# Mutations in a minibinder against a Diaporthe velvet domain-containing protein

The target was a velvet domain-containing protein from Diaporthe.

Target sequence: MVSVTYAQTSSSEVHIVVQPPQRVRARRRLVPPLVARTDSPQLLEAFLNGTKHIYATLALTASNGFDDATYNLTGTFSVSGQGVNSYPRGSKKKGGGSSSSSQTPHQWIYFVFPGLGIREPGLYTFTVFINALDYSTKSLTVLCDKASRTFNVVYEAEPPGKPSPEEQAILEDLRNNNLYDP

Starting minibinder sequence: MEIRRNMTRREIKRAIIRLRVALVAYQDMLEEEEKEKDPDPEKAEFLQEMIQELIRLIRELQKML

In silico complex, binder last:
């Protein structure tokens, strides 16, 4: 017997850290990819001990957030979570012979959506849904969701502008961890 | 989640979107499992059952619109 459960808890546990550009060319690969992440303790525990498959799914909606436009979406819009450990920036090893410190990295689950495309012009948002699948109990839980900024899809657009410095840092970290290939 | 009889039209549309996205994900997982060199028949059966349940739930929600 299978079950589907929706838990509508706070969306503050999911962050879209690389947003779609404000203007996107129709029928072209979305660059940079959409990226979300979570550090939810419940999700991390299940992910790290292997009890559940943590994955993200993506919907495309009209800018009002309610009209489903996912049939216009192409590419891979279901992705497994990937574990990433982040170390605080600027940490220095302290000198001093009698003391030692260990830094526990901050643990994330990243969801990278490469190769997305949108067929038709319009004003849209992405919604990222985080899912936990438990094969032993035959259950799916949709845990939380997060909407992207509104963006405009057009037939003729100049190349998108550069990502923000924060987004560039995220993309570089993912590239260095072999989770993003431009 | 249980379908409630007092859901608003907006709640129903939102739920349909969530279920359709899950349906596509399960269909993709099933396709990937069937391409595996050594497919797991229990996983495939589970995915097929989940797909059928999602289709049923979507139909019930659509009737409420």
């Amino acid at each position: 017997m299978v079950s589907v459960t929706y838990a509508q808890t706070s969306s503050s546990e999911v962050h879209i850290v690389v947003q779609p550009p404000q203007r996107v060319r129709a029928r072209r690969r979305l660059v940079p990819p959409l990226v979300a992440r979570t550090d939810s303790p419940q999700l991390l525990e299940a992910f790290l001990n292997g009890t559940k498959h943590i994955y993200a799914t993506l919907a495309l909606t009209a800018s009002n957030g309610f009209d489903d436009a996912t049939y216009n979406l192409t590419g891979t819009f279901s992705v497994s979570g990937q574990g990433v450990n982040s170390y605080p920036r600027g940490s220095k090893k302290k000198g001093g012979g009698s003391s030692s410190s260990s830094q526990t990295p901050h643990q994330w689950i990243y969801f990278v959506f490469p190769g997305l495309g949108i067929r038709e012009p319009g004003l849209y948002t992405f919604t990222v849904f985080i899912n936990a699948l438990d094969y032993s109990t035959k259950s799916l839980t949709v845990l939380c969701d997060k909407a992207s900024r509104t963006f405009n899809v057009v037939y003729e657009a100049e190349p998108p502008g550069k990502p923000s410095p924060e987004e560039q840092a995220i993309l570089e970290d993912l590239r260095n961890n072999n989770l993003y290939d431009p | 989640m249980e379908i409630r009889r007092n859901m608003t039209r907006r709640e129903i549309k939102r739920a349909i979107i969530r279920l359709r996205v899950a349906l596509v994900a399960y269909q993709d997982m099933l396709e990937e499992e069937e391409k595996e060199k050594d497919p797991d028949p229990e996983k495939a059966e589970f995915l097929q059952e989940m797909i059928q349940e999602l289709i049923r739930l979507i139909r019930e929600l659509q009737k409420m619109l």

All structures were computed, and every statement about binding is a prediction from a modelled interface score rather than a measurement.

## Helix 1 and the binder's N-terminus

The A22W mutant was inferior to the starting design by the score. A22, in binder helix 1, had only grazed target L140, and with tryptophan in its place the complex could not be modelled with confidence. The indole ring may have needed more room than this position offered. The starting design remained the parent.

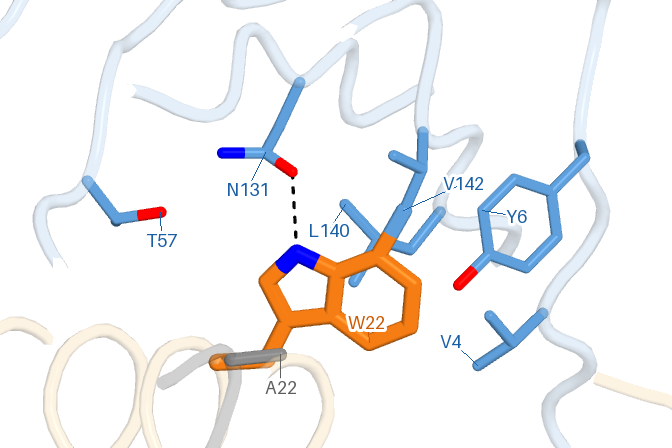
The A22W site near target V4, Y6, L140 and V142, with the old side chain in gray, the new one in orange and target residues in blue. In every panel, a dashed line is a polar contact in that particular model; only those that persist from model to model count as bonds in the text.

M1Y/R20M was also inferior by the score. In the parent, M1 in the binder's N-terminal loop made a backbone-to-backbone hydrogen bond with target V4 and lay against Y6, while R20 in helix 1 formed a salt bridge with target D68. The mutant gave no reliable binding pose and was discarded. Methionine cannot replace that charge pair, but the tyrosine could also have contributed to the result.

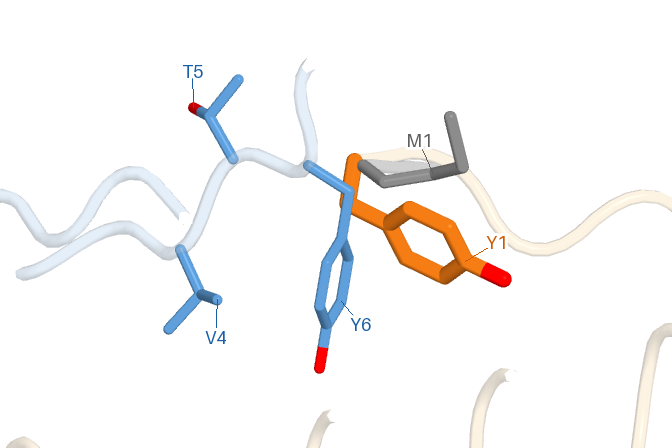
The M1Y mutation beside target V4, T5 and Y6.

R14E ranked as inferior to the parent. R14, in helix 1, had formed a salt bridge with target D145, and the mutant's placement on the target was uncertain. Reversing the charge probably replaced an attraction with a repulsion between carboxylates. Arginine was retained.

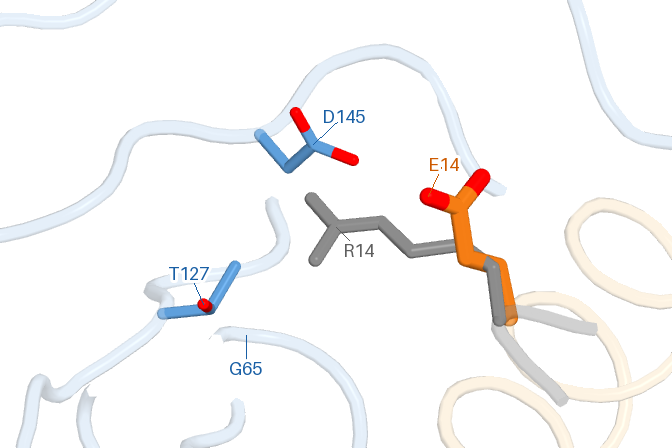
The R14E mutation with target G65, T127 and D145.

## Helix 2 beside target Y135

F46M was about equal to the parent by the score. The ring of F46, in binder helix 2, rested against target V2, L133, Y135 and K138, whereas methionine reached only Y135 and K138. The lost contacts apparently mattered little, but the mutation offered no advantage and was not adopted.

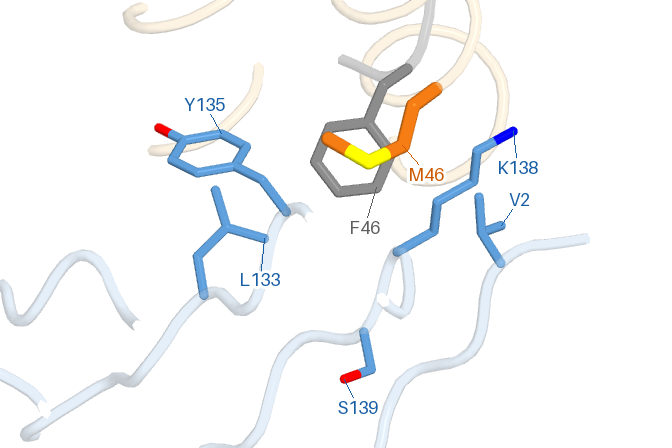
The F46M mutation among target V2, L133, Y135 and K138.

With F46L, the score was again essentially unchanged. Leucine likewise kept Y135 and K138 while giving up V2 and L133, and elsewhere binder V21 lost contact with target F129. Both substitutions suggested that a fairly large hydrophobic side chain sufficed here, aromatic or not. The parent kept F46.

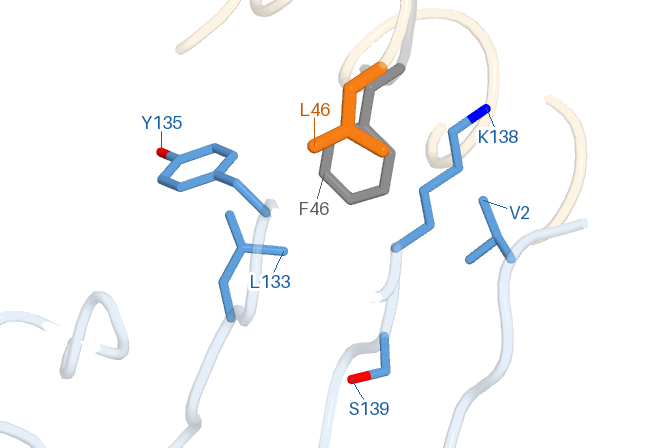
The F46L mutation with target V2, L133, Y135 and K138.

## The strand surface from Y55 to L140

The double mutant V21R/M29F was superior by the score and became the new parent. Both positions lay in helix 1. V21 had packed against target T57, L58, A59 and F129, and arginine preserved these contacts while extending to T70. Its long aliphatic stem can cover a surface and still leave the charged tip accessible to water. At position 29, methionine had touched target Y55, and phenylalanine engaged both Y55 and H53, a plausible match between aromatic rings. Broader coverage may explain the gain, although neither mutation was tested alone.

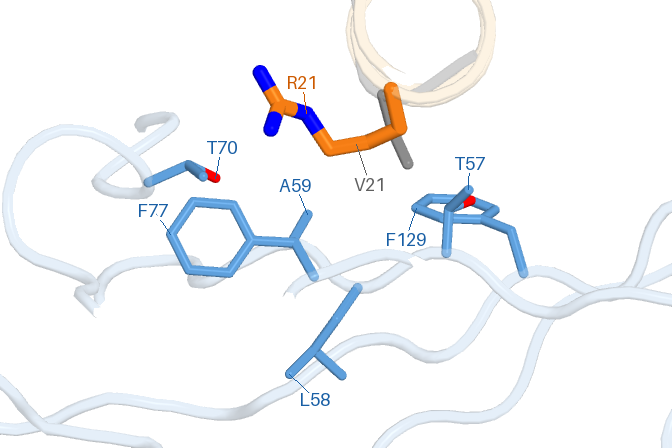
The V21R mutation over target T57, L58, A59, T70 and F129.

R10E/M50I proved inferior to this parent and was set aside. In helix 1, glutamate at position 10 touched target F66 just as arginine had. In helix 2, M50 had contacted target V2, V4, S139 and L140, whereas the shorter, branched isoleucine contacted V2 and L133. Elsewhere, binder M1 gained contact with target Y6, and binder Y26 both packed against and hydrogen-bonded to target Y55. The interface had thus rearranged, with gains as well as losses, and the decline could not be assigned to either mutation.

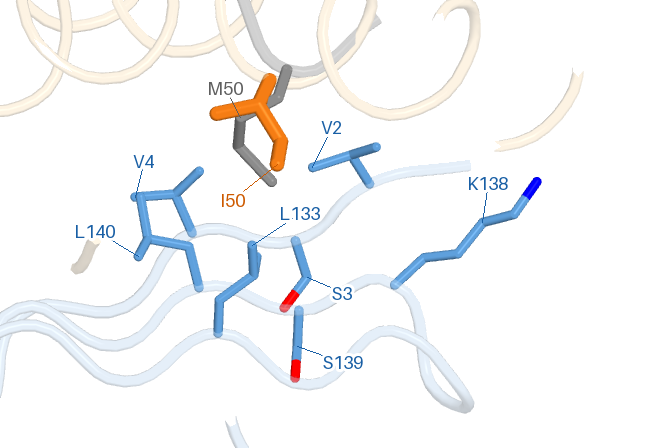
The M50I mutation near target V2, V4, L133, S139 and L140.

By the score, A25F was far inferior to the parent. The methyl group of A25, in helix 1, sat against target Y55, and no dependable pose was obtained with phenylalanine. Where alanine already reaches the target, a large ring probably holds the helix away from the surface. Alanine was kept.

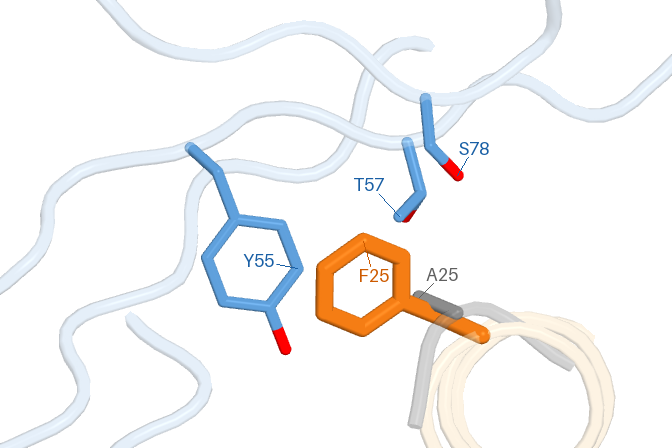
The A25F mutation facing target Y55, T57 and S78.

R18Y/M50H gave an inferior score and was not carried forward. R18, in helix 1, had lain against target Y6, F129 and V142 and formed a salt bridge with D145. Tyrosine kept F129 and V142 and added a hydrogen bond to N131, but lost Y6 and the salt bridge. Histidine at position 50 touched target V2 and K138, without methionine's contacts to V4, S139 and L140.

Binder R21 also lost target F129 and binder F46 lost V2, while binder M1 gained Y6. A rigid ring at position 18 or a polar one in the largely hydrophobic surroundings of position 50 could have disturbed the packing, but their effects were not separated.

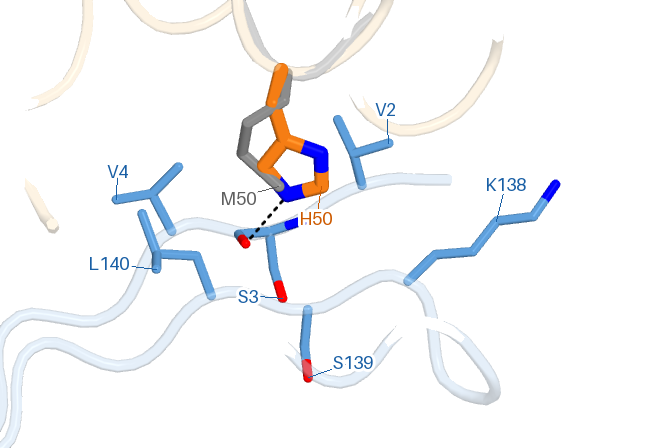
The M50H mutation with target V2, V4, K138, S139 and L140.

## Helix 1 from target F66 to Y55

R10E/V24Q was superior by the score and replaced the parent. Position 10 again touched target F66 with either side chain, and position 24, also in helix 1, made no consistent target contact as valine or glutamine. Binder M1 gained packing against target V4 and Y6, while binder M50 lost V4. Contacts at the mutated sites did not explain the improvement. Glutamine generally suits a helix better than valine does, so an indirect effect was possible. Since R10E had now appeared in both an inferior and a superior mutant, its own contribution remained unclear.

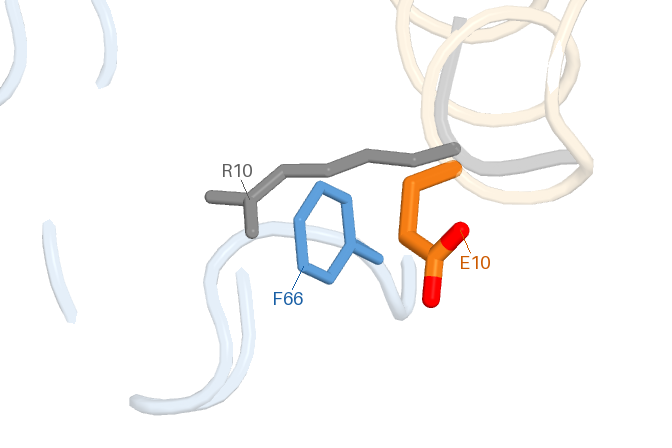
The R10E mutation beside target F66.

F29R/E49V was far inferior by the score, and the parent was retained. F29 had packed against target H53 and Y55, and E49 in helix 2 had touched target V2. The mutant could not be positioned confidently. Arginine may have been a poor substitute for hydrophobic packing at position 29, or the branched valine may have unsettled helix 2, and the pair did not distinguish these explanations.

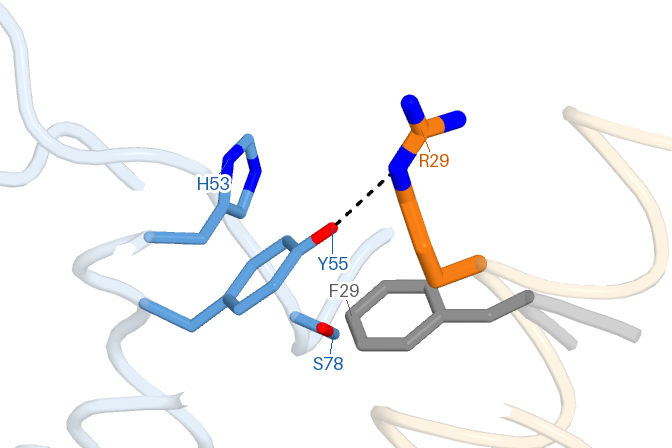
The F29R mutation near target H53, Y55 and S78.

The single mutant Y26N was far superior by the score and became the parent. Y26, in helix 1, had packed against target L133 and L140. Asparagine gave up those contacts and formed a hydrogen bond with target Y55, while L54 in binder helix 2 came into contact with L140. Removing the bulky ring may have let the helices settle more closely onto the strands. The hydrogen bond was perhaps only part of the explanation, because Y26 had also bonded to Y55 in the inferior R10E/M50I mutant.

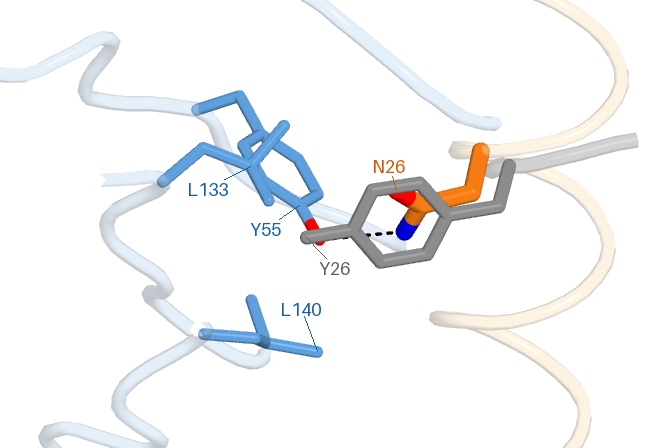
The Y26N mutation among target Y55, L133 and L140.

## Along the target's N-terminal strand

E53K scored on a par with the parent and was not adopted. Glutamate and lysine at this helix 2 position both rested against target V2. That contact presumably involved the aliphatic part of each side chain, making the terminal charge unimportant.

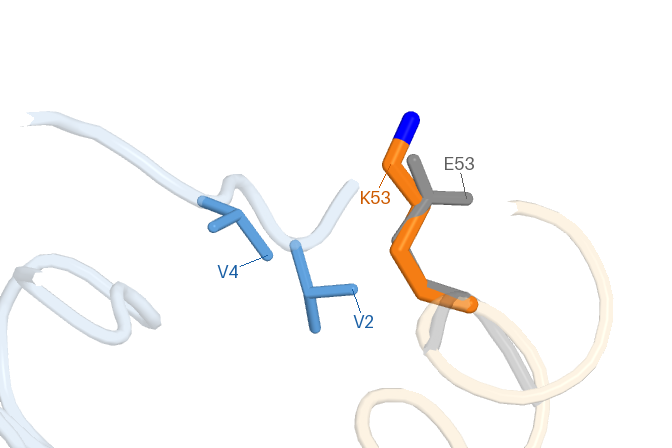
The E53K mutation beside target V2 and V4.

R18A was superior by the score and was carried forward. Alanine retained arginine's contacts with target Y6 and F129, but lost V142 and the salt bridge to D145. Elsewhere, binder A15 gained contact with target Y6, and binder L54 with V4. The small side chain probably allowed a closer approach that outweighed the lost charge pair. This reading also fitted the inferior R18Y/M50H mutant, in which position 18 had remained bulky.

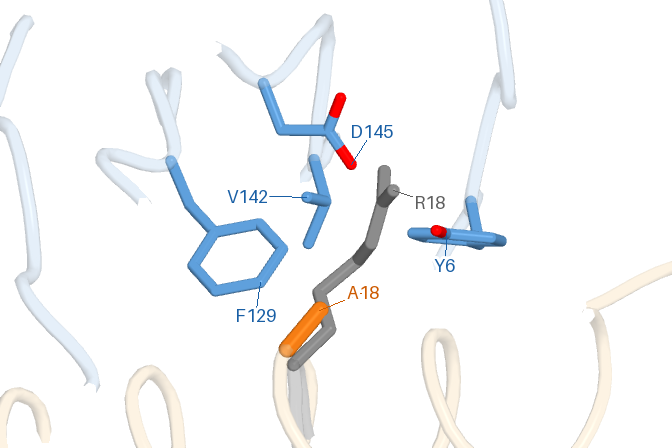
The R18A mutation with target Y6, F129, V142 and D145.

M50I, now made alone, was comparable to the parent by the score. Isoleucine preserved methionine's contacts with target V2 and L140 but not S139, and binder E53 gained contact with target V4. Unlike in R10E/M50I, isoleucine reached L140, suggesting that its fit depended on the surrounding sequence. Methionine was kept.

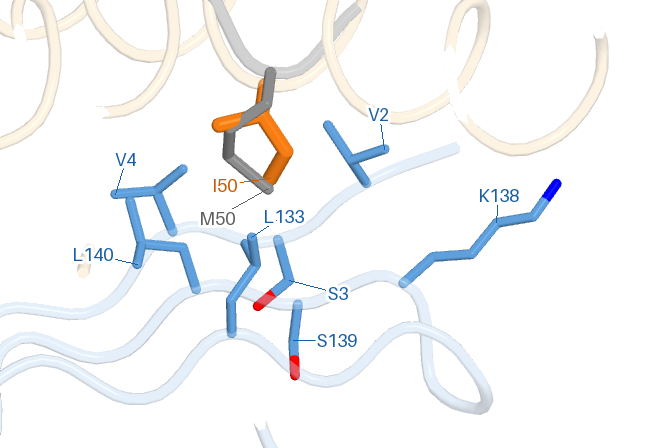
The M50I mutation with target V2, V4, S139 and L140.

L57I left the score about the same and was not retained. Both leucine and isoleucine at this helix 2 position packed against target V4, so the site appeared to tolerate either branching pattern.

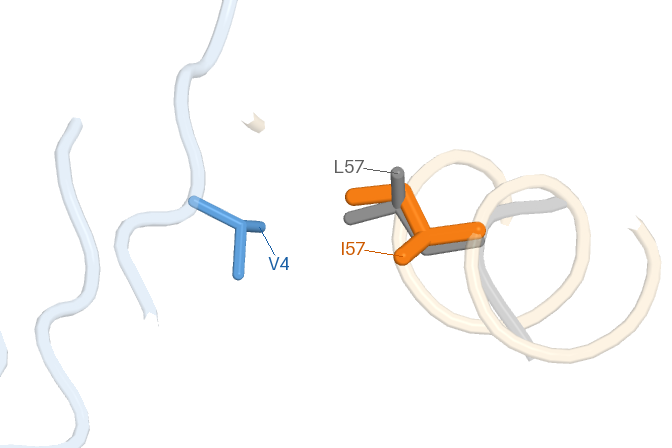
The L57I mutation beside target V4.

## The complete interface

The best design carried R10E/R18A/V21R/V24Q/Y26N/M29F. It was far superior to the starting design by the score, and its interface was predicted with confidence.

Final minibinder sequence: MEIRRNMTREEIKRAIIALRRALQANQDFLEEEEKEKDPDPEKAEFLQEMIQELIRLIRELQKML

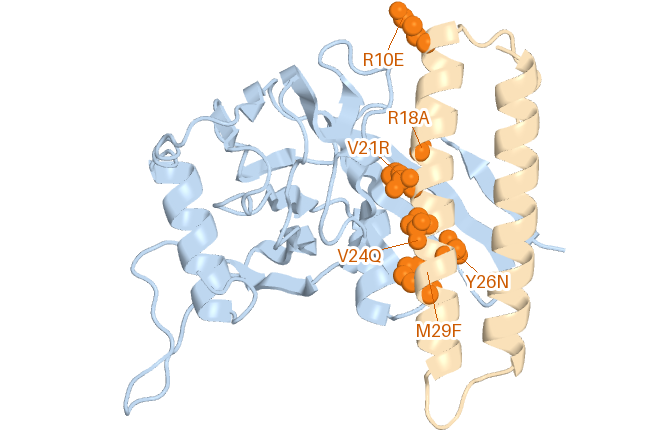
The final complex, with the target in pale blue, the binder in pale orange and side chains that differ from the start as orange spheres.

The predictions favored a helix 1 lying close against the target's strands, with small side chains at binder positions 18, 22 and 25. A18 faced target Y6 and F129, and A25 faced Y55. The largest gain came from a compact, polar asparagine at position 26, hydrogen-bonded to Y55. Long R21 across target T57, L58, A59, T70 and F129 and aromatic F29 against H53, Y55 and L133 were favored as a pair.

Basic residues at binder positions 13, 14 and 20 met target D67, D145 and D68, respectively, although only R14 was tested alone. Binder M1 kept its backbone hydrogen bond to target V4. On helix 2, hydrophobic residues at positions 46, 50, 54 and 57 covered target V2, V4, L133, Y135 and L140, and conservative single changes at 46, 50 and 57 made little difference.

The predictions argued against large rings at positions 22 and 25 and an acidic residue at 14, and less directly against a ring at 18, histidine at 50, and the M1Y/R20M and F29R/E49V pairs. At positions 18 and 26, they favored a smaller side chain even at the cost of existing contacts.